# Side-chain swaps in an antibody Fv directed at a Bacillota substrate-binding protein

The target is the branched-chain amino acid ABC transporter substrate-binding protein from Bacillota.

Target, whose residues carry no prefix: MSVIEKDKIDGIGKSKSNKELLFLITDHLDWSDERYHLVTLQDKINSYVLYIETEQFKEIYTDDEFDFFTIEIHFKYPIIEKCSQFLDVVAKQLGQYDIKISAQTN

Starting Fv, with heavy (H:) and light (L:) chains each numbered sequentially: VH: QVQLQESGPGLVKPSETLSLTCTVSGFSVSSDNYHWVRQAPGKGLEWLGVIYRSGSTSYNTPFTSRLTISVDTSKNQFSLKLSSVTAADTAVYYCARENALMEFHWGQGTLVTVSS VL: EIVLTQSPDFQSVTPKEKVTITCRASQSLLLNLHWYQQKPDQSPKLLIKHVYELESGIPSRFSGSGSGTDFTLTINSLEAEDAATYYCQQTYDELLTFGQGTKLEIK

Co-folded model of the target and the binder:
């Protein structure tokens, strides 16, 4: 499961505080096609936001109440400046809905 | 189904305050971001400002001194007040809801005429 | 402030023709450019978000392309009901802005 499979969740779990629901995106793409990569990320993030906003996670976490949600992106390749700018905009937009963005390179 | 309906006086005198209300049905007003946009007759769309789900606001630069956007959760409404109006403020005023998917849903608009 | 400049301002078009409308931004927007359709005496309707994503219920004859500063809305086979004014909008900056509009009329 990876970033190119927008209809699937690559990973989901509660954080140690049990107030955060964590979502994983596994991004295996290099930056040879920057536009395709950003489009693919946008699509994947939108699918996770839809899952969160329609509360589909309650099928698994029936009795939990979460204060916020985090979409954590694990990049195989180092992110480029355009990607950092992209994620900054997305993080600002989604932060209004208690959805946080974090990124790391594996 | 989210529905948005603008309401308020259609005629406002110069120098007075234009006051509009947007009534939200089918969804809680506190769940999303809400915008005001206007369109002068025969002109393009002009963004006025937003009230965020948090209650904070952001206003377009020309309007920062005259515009107030607020929310009344008990009536499921948000509102616009624009002070010191002139004929240049004559426009159709739209309210709009922005959800987390960046989907904008617009009210039908209400014409406000500023005239003596 | 991010300025969006559309071209053309007005175009008279024949049904079944391909129509192209452009939007040029004063700075890079990445994918934060959206297209609206507004018919006379109606509110604006979102057609395309994030440059390329068709909204639900929008016909496939509409498409969007571009990135950075140059963006294009294309109607591949114009229908009579497509007579409207089209606006681009950016959400890259907190201060949202619209293009000045492009009016399409049917010949």
């Amino acid at each position: 499961m990876s970033v190119i499979e927008k209809d699937k969740i690559d990973g989901i779990g509660k954080s140690k505080s049990n107030k955060e629901l964590l979502f994983l995106i596994t991004d295996h793409l290099d930056w040879s096609d920057e536009r395709y990569h950003l489009v693919t990320l946008q699509d994947k993030i939108n699918s996770y936001v839809l899952y969160i906003e329609t509360e589909q996670f309650k099928e698994i976490y029936t009795d939990d109440e979460f204060d916020f949600f985090t979409i954590e992106i694990h990049f195989k390749y180092p992110i480029i400046e355009k990607c950092s700018q992209f994620l900054d905009v997305v993080a600002k937009q989604l932060g209004q809905y208690d959805i946080k963005i974090s990124a790391q390179t594996n | 189904q989210v529905q948005l309906q603008e309401s308020g006086p259609g005629l406002v005198k110069p120098s007075e305050t234009l006051s509009l209300t947007c009534t939200v049905s089918g969804f809680s007003v506190s769940s999303d971001n809400y915008h005001w946009v206007r369109q002068a007759p025969g002109k393009g769309l002009e963004w006025l400002g937003v009230i965020y789900r948090s209650g904070s606001t952001s206003y377009n630069t020309p309007f920062t001194s005259r515009l107030t956007i607020s929310v009344d959760t008990s009536k499921n409404q948000f509102s616009l007040k624009l002070s010191s109006v002139t004929a240049a403020d004559t426009a159709v005023y739209y309210c709009a809801r922005e959800n987390a998917l960046m989907e904008f849903h617009w009210g039908q608009g209400t014409l406000v005429t500023v005239s003596s | 402030e991010i300025v969006l400049t559309q071209s053309p301002d007005f175009q008279s078009v024949t049904p079944k023709e391909k129509v192209t409308i452009t939007c040029r931004a004063s700075q890079s927007l990445l994918l934060n450019l959206h297209w609206y359709q507004q018919k006379p005496d109606q509110s604006p309707k979102l057609l395309i978000k994030h440059v390329y994503e068709l909204e639900s219920g929008i016909p496939s004859r509409f498409s969007g392309s571009g990135s950075g500063t140059d963006f294009t809305l294309t109607i591949n086979s114009l229908e009579a009901e497509d007579a409207a004014t089209y606006y681009c909008q950016q959400t890259y900056d907190e201060l949202l802005t619209f293009g000045q509009g492009t009016k399409l009329e049917i010949k």

Every structure and every effect on binding described here is a computational prediction, not a measurement.

Round 1. The swap L:L30I, in CDR-L1, is predicted to be harmful. L:Leu30 rests against Lys82, Gln85 and Phe86 on a target helix, and isoleucine reaches the same residues, while H:Arg53 gains a salt bridge to the target's Glu53. These contacts do not explain the loss, though branching nearer the backbone may fit the surface less well. The starting design remains the incumbent, the best design so far.

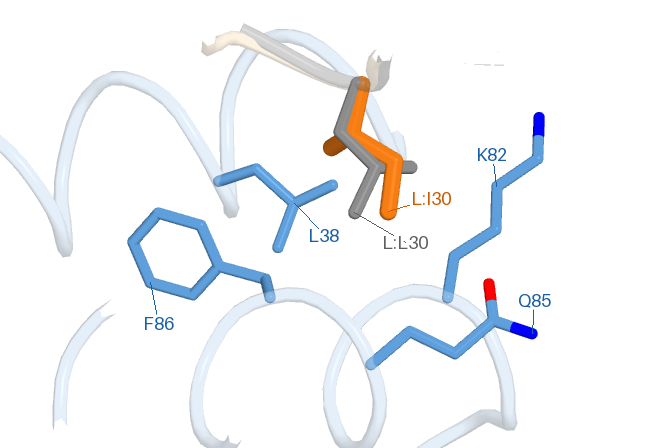
L:L30I beside Leu38, Lys82, Gln85 and Phe86, with the old side chain gray, the new one orange and the target's residues blue. The close-ups each come from a single predicted structure, whose polar contacts are dashed; the text follows the consensus of the predictions, so the two can differ.

Round 2. With H:E98Q, in CDR-H3, predicted affinity is about unchanged. Both residues hydrogen-bond to Tyr97 through the backbone, which may be why the charge matters little here. Elsewhere, H:Asn33 gains a hydrogen bond to Gln96 and L:Leu31 reaches Gln42, but L:Leu30 leaves Lys82 and L:Glu53 loses its bond to Asn46. The swap is not adopted.

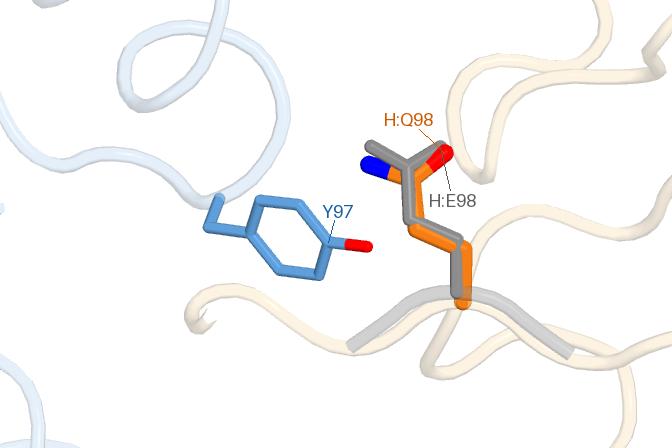
H:E98Q shown with the target's Tyr97.

Round 3. H:N33Q lengthens a CDR-H1 side chain by one methylene, and the modelled interface deteriorates sharply. H:Asn33 hydrogen-bonds to Tyr97, whereas the glutamine variant cannot be placed reliably on the target. Since the amide is retained, its reach is probably what matters. The incumbent stands.

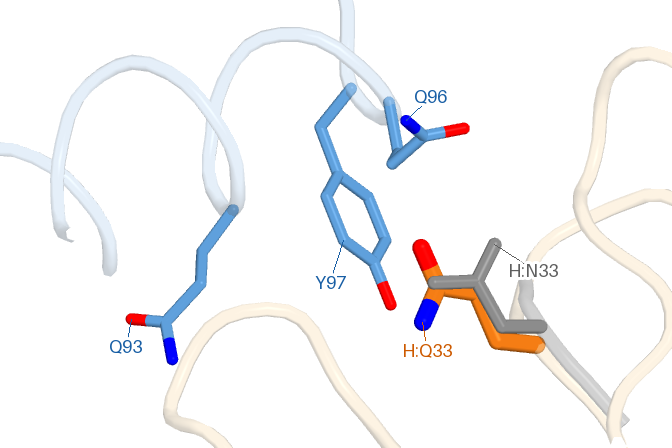
H:N33Q near Gln93, Gln96 and Tyr97 of the target.

Round 4. Predicted affinity is much lower after H:Y52V, in CDR-H2. The ring of H:Tyr52 lies against Gln96, and with valine no dependable binding geometry emerges. A short, branched side chain presumably cannot replace the broad face that a ring offers to a glutamine, and the tyrosine stays.

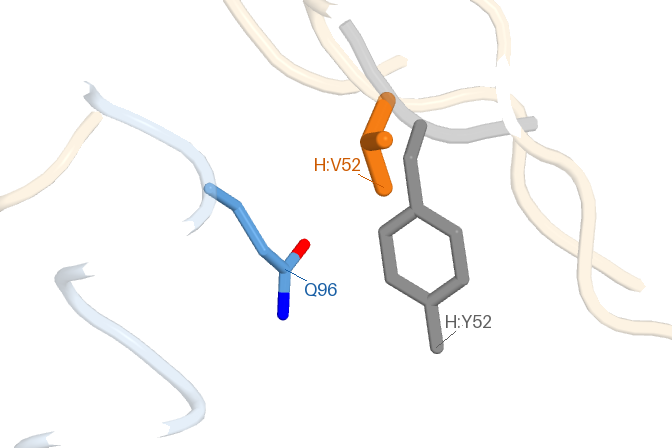
H:Y52V next to the target's Gln96.

Round 5. The swap L:E53Q, in CDR-L2, is predicted to be helpful. L:Glu53 hydrogen-bonds to Asn46 but holds its negative charge close to that of Asp43. Glutamine keeps the bond to Asn46 and forms another with Asp43, against which the neighbouring L:Tyr52 now also packs. The likely reason for the gain is that an amide of nearly the same shape removes the repulsion and can donate a hydrogen bond to the carboxylate. This variant becomes the incumbent.

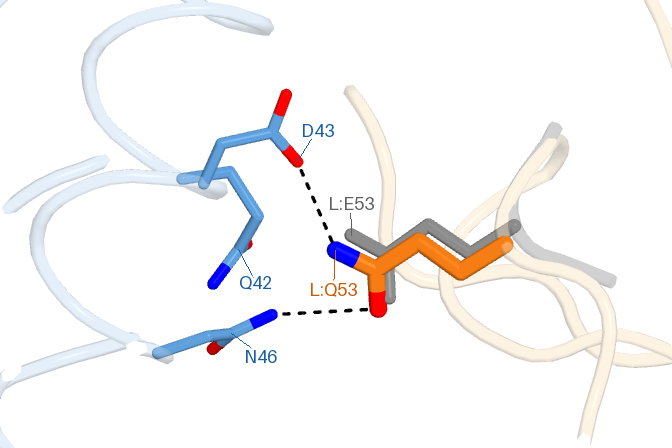
L:E53Q with target residues Gln42, Asp43 and Asn46.

Round 6. L:V51R, in the same loop, makes the modelled interface deteriorate severely. L:Val51 only grazes Arg35, and the arginine variant has no trustworthy docked position. A long, positive side chain next to a target arginine could cause repulsion, crowding or both. The swap is discarded.

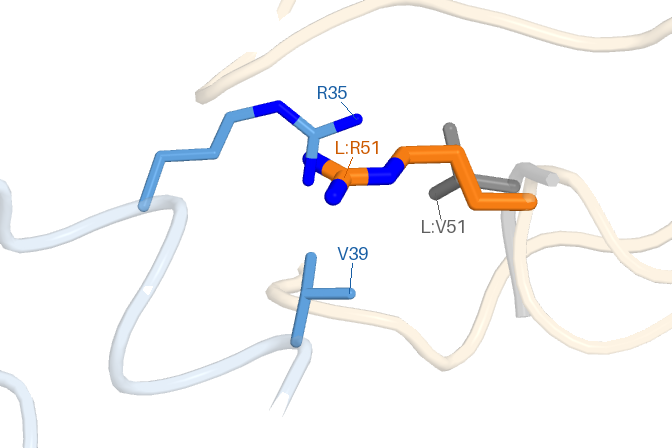
L:V51R near the target's Arg35 and Val39, with the variant laid onto the earlier design's pose.

Round 7. At the adjacent CDR-L2 position, L:Y52T is predicted to be very harmful. L:Tyr52 lies against Val39 and Asp43, hydrogen-bonding to Asp43 and to the backbone of Val39. With threonine, the placement of the Fv becomes uncertain. Threonine also has a hydroxyl, but is probably too short to deliver it or to cover the same surface. The incumbent is unchanged.

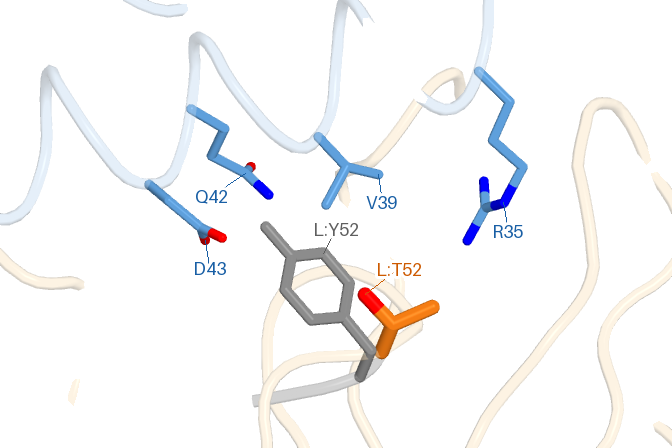
L:Y52T among target residues Arg35, Val39, Gln42 and Asp43.

Round 8. L:E94W, in CDR-L3, gives a much lower predicted affinity. L:Glu94 runs alongside Lys92 and forms a salt bridge with it, while tryptophan finds no lasting contact with the target. H:Asn33 also trades Tyr97 for Gln96, H:Leu101 leaves Leu50, and L:Tyr52 no longer packs against Asp43. Lys92 appears to favor an acidic partner over a large neutral ring, and the swap is dropped.

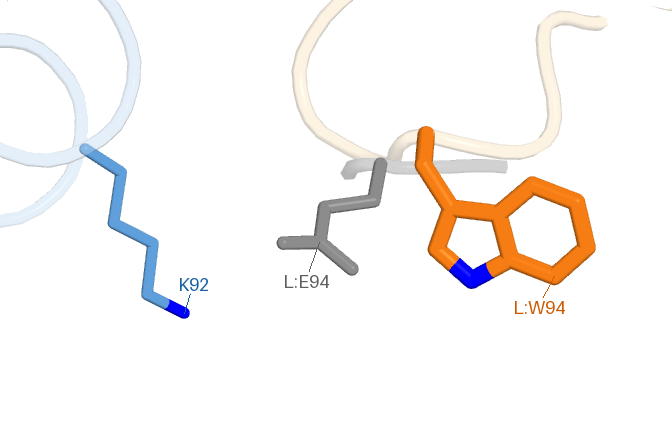
L:E94W beside the target's Lys92.

Round 9. The modelled interface deteriorates markedly with L:Y92W, also in CDR-L3. Either ring sits against Val89, so the local contact does not account for the result. As in the previous round, H:Asn33 switches from Tyr97 to Gln96 and H:Leu101 loses Leu50, which suggests that the larger ring shifts the seating of the Fv. The tyrosine is retained.

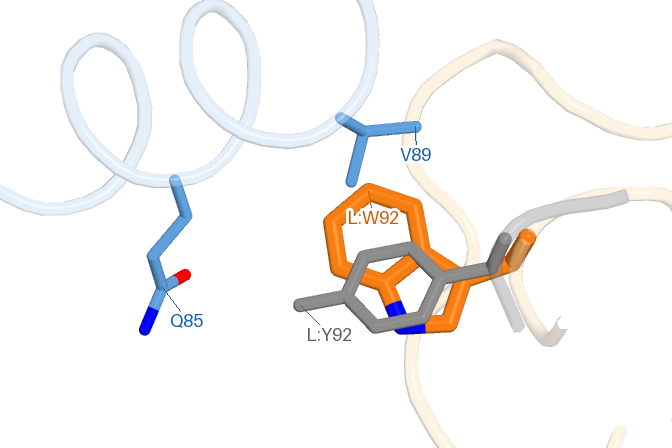
L:Y92W with Gln85 and Val89 of the target.

Round 10. H:M102V, in CDR-H3, is predicted to be harmless, though without benefit. H:Met102 leans on Gln93, which the shorter valine scarcely reaches. That packing therefore seems to contribute little. The incumbent keeps its methionine.

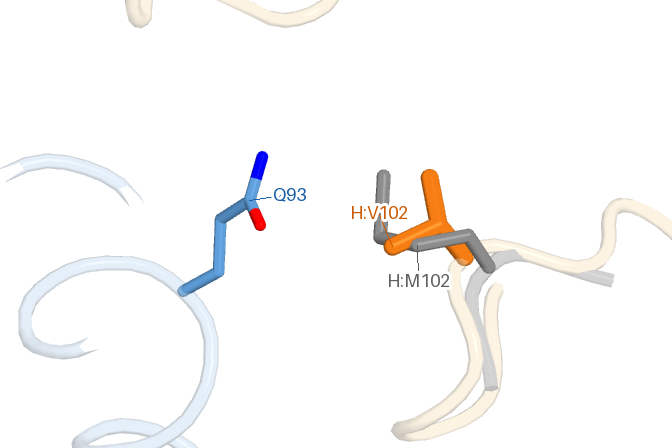
H:M102V next to the target's Gln93.

Round 11. H:Y52F and H:R53E are made together in CDR-H2, and predicted affinity is far lower. In the incumbent, H:Tyr52 contacts Gln96, while H:Arg53 hydrogen-bonds to the backbones of Gln96 and Tyr97, lies against Tyr97 and forms a salt bridge with Asp98. The double variant yields no credible complex. Reversing the charge beside Asp98 is a plausible cause, but its effect cannot be separated from that of the missing hydroxyl. Neither swap is kept.

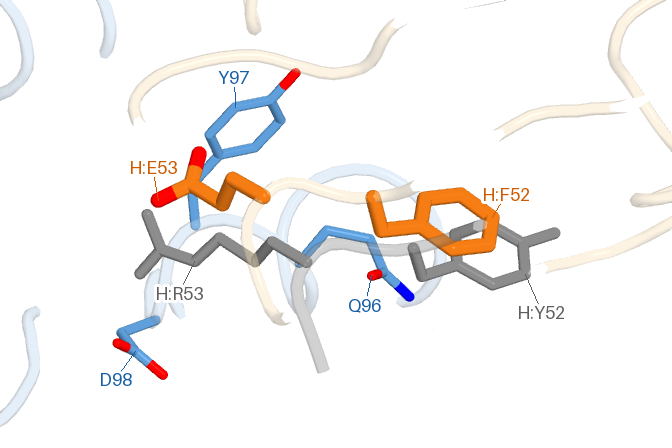
H:R53E and H:Y52F with target residues Gln96, Tyr97 and Asp98.

Round 12. The CDR-H3 swap H:L101Y is predicted to be strongly harmful. H:Leu101 sits on Val49 and Leu50, a nonpolar patch on a target helix, and the tyrosine variant cannot be positioned with any certainty. The patch probably suits a compact aliphatic group better than a longer, rigid ring with a polar tip. Leucine remains in place.

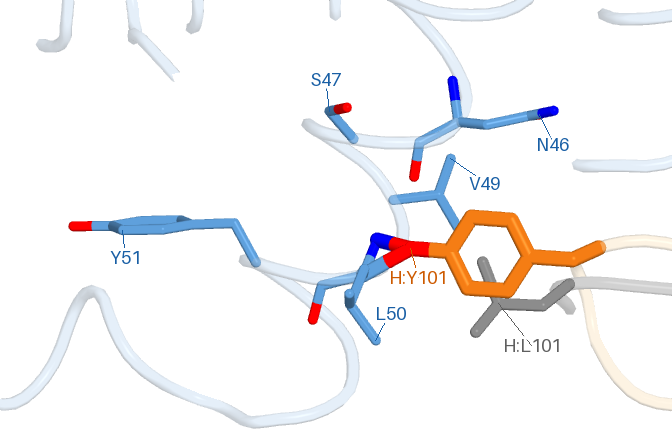
H:L101Y near the target's Asn46, Ser47, Val49, Leu50 and Tyr51.

Round 13. When H:A100P in CDR-H3 is combined with L:E94D in CDR-L3, the modelled interface improves. Proline touches the target's Glu53 and Tyr97, as alanine does, and aspartate preserves the salt bridge to Lys92 while giving up glutamate's packing there. New hydrogen bonds join H:Glu98 to Tyr97 and L:His50 to Asn46. Proline may steady the loop, and the shorter acid may pair with the lysine at less cost in flexibility, but neither swap can be credited alone. Both pass into the new incumbent.

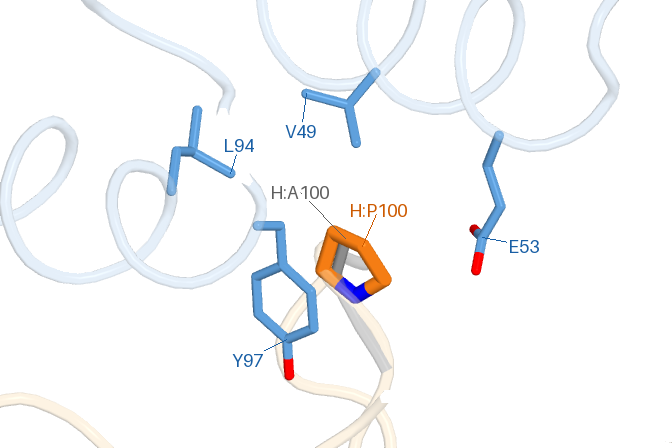
H:A100P with target residues Val49, Glu53, Leu94 and Tyr97.

Round 14. Predicted affinity is lower with L:H50L, in CDR-L2. Leucine maintains the packing against Gln42 but cannot reproduce histidine's hydrogen bond to Asn46. H:Leu101 also loses Asn46, and the bonds from H:Arg53 to the Gln96 backbone and from the H:Glu98 side chain to Tyr97 disappear. This amide-rich stretch of helix seems to prefer a partner that can both pack and hydrogen-bond. The histidine is kept.

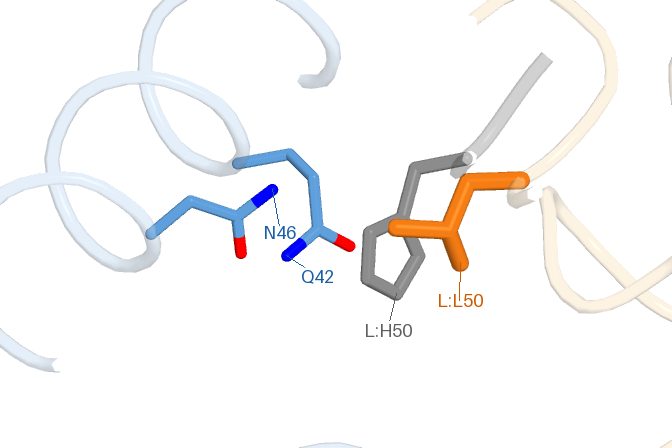
L:H50L beside Gln42 and Asn46 of the target.

Round 15. L:L31I, in CDR-L1, is predicted to be highly harmful. L:Leu31 nestles against Leu38, Val39 and Gln42, and isoleucine keeps these partners and adds Phe86. Hydrogen bonds are lost elsewhere, however, between L:Asn32 and Gln93, L:His50 and Asn46, and the H:Glu98 side chain and Tyr97. The altered branching may gain local packing at the expense of polar contacts across the interface. The incumbent holds.

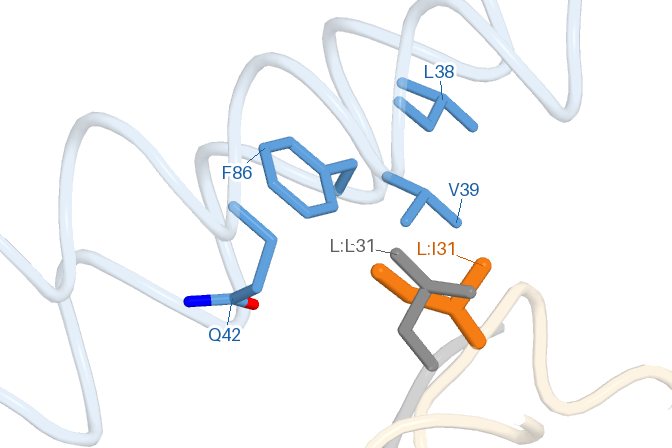
L:L31I among the target's Leu38, Val39, Gln42 and Phe86.

Round 16. L:Y52F removes a hydroxyl from CDR-L2, and the modelled interface deteriorates greatly. In this incumbent L:Tyr52 simply packs against Val39, which does not explain why the phenylalanine variant lacks a reliable binding mode. The hydrogen bonds that the tyrosine makes in earlier incumbents suggest a role for the hydroxyl. Read with round 7, the result implies that ring and hydroxyl are needed together. The swap is rejected.

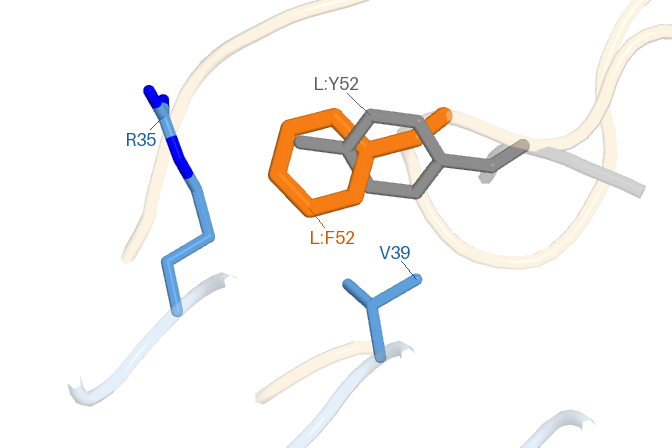
L:Y52F with target residues Arg35 and Val39.

Round 17. H:E98Q is made again in CDR-H3, now on the current incumbent, and predicted affinity is higher. Glutamine keeps the backbone hydrogen bond to Tyr97 but not the side-chain one. H:Arg53 gains a bond to the Tyr97 backbone and H:Pro100 extends to Val49, although H:Asp32 comes close to the like charge of the target's Glu53. Removing a charge may let the heavy-chain loops settle more favorably. Because the same swap is neutral in round 2, its benefit appears to depend on one or more of the swaps adopted since. It is carried forward.

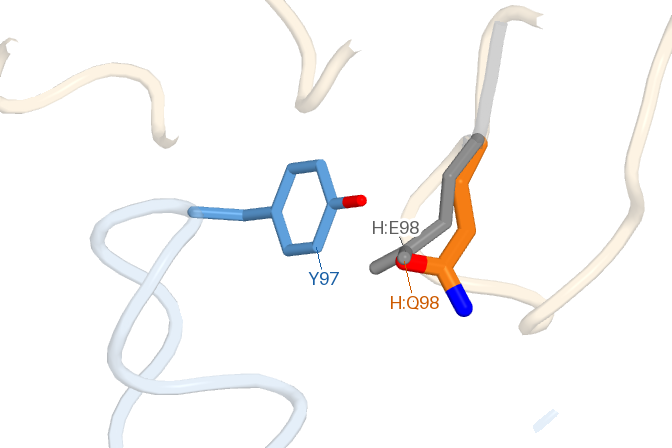
H:E98Q next to Tyr97 of the target.

Round 18. Pairing H:M102Y in CDR-H3 with L:Y92I in CDR-L3 leaves predicted affinity much lower. The new residues still contact Gln93 and Val89, respectively, but packing is lost between H:Asp32 and Tyr97, L:Leu31 and Gln42, and the framework residue L:Ser67 and Arg35. Enlarging one side chain while shrinking the other may tilt the Fv, though the share of each is unknown. Neither swap is adopted.

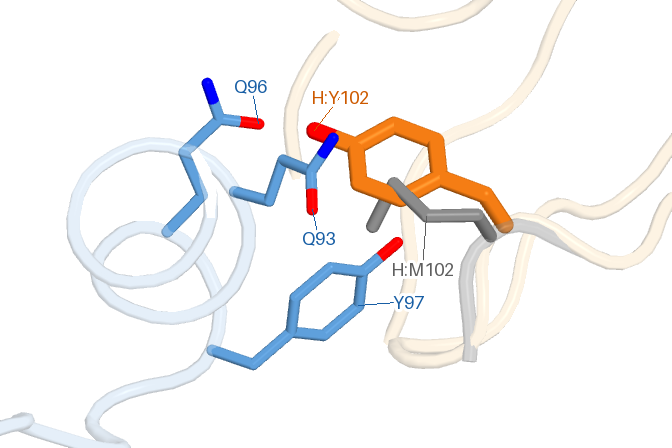
H:M102Y near the target's Gln93, Gln96 and Tyr97.

The best design overall is the incumbent from round 17, which carries H:E98Q, H:A100P, L:E53Q and L:E94D. Its predicted affinity is far higher than that of the starting Fv, and its interface is modelled with confidence.

Final design: VH: QVQLQESGPGLVKPSETLSLTCTVSGFSVSSDNYHWVRQAPGKGLEWLGVIYRSGSTSYNTPFTSRLTISVDTSKNQFSLKLSSVTAADTAVYYCARQNPLMEFHWGQGTLVTVSS VL: EIVLTQSPDFQSVTPKEKVTITCRASQSLLLNLHWYQQKPDQSPKLLIKHVYQLESGIPSRFSGSGSGTDFTLTINSLEAEDAATYYCQQTYDDLLTFGQGTKLEIK

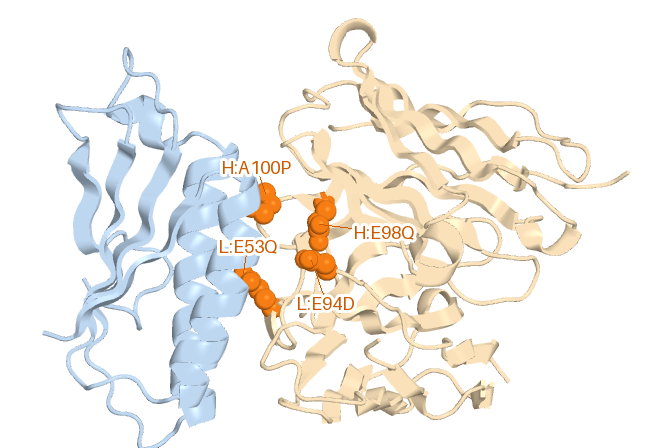
The whole final complex, with the target pale blue, the binder pale orange and the side chains that differ from the start as orange spheres.

Taken together, the predictions favor a binder that meets this largely helical site with closely sized side chains and compatible charges. Around Gln96, Tyr97 and Asp98, they favor a short amide at H:33, an aromatic ring at H:52 and probably arginine at H:53, although that residue is changed only as part of a pair. In CDR-H3, the backbones of H:98 and H:99 hold Tyr97 and leucine at H:101 covers Val49 and Leu50. Proline at H:100 is favored jointly with aspartate at L:94, and glutamine at H:98 helps once the other adopted swaps are present. H:102 is more forgiving and accepts valine.

On the light chain, the predictions favor leucines at L:30 and L:31 against Phe86, Leu38 and Val39, tyrosine at L:92 over Val89, and an acid at L:94 opposite Lys92. The helix running from Arg35 past Asn46 is best served by side chains able to hydrogen-bond, namely histidine at L:50, tyrosine at L:52 and glutamine at L:53.

The predictions disfavor an acid beside Asp43, an arginine beside Arg35, and bulkier rings at H:101, L:92 or L:94. They also argue against assuming that a conservative swap is safe, since leucine to isoleucine in CDR-L1, asparagine to glutamine at H:33 and tyrosine to phenylalanine at L:52 all lower predicted affinity.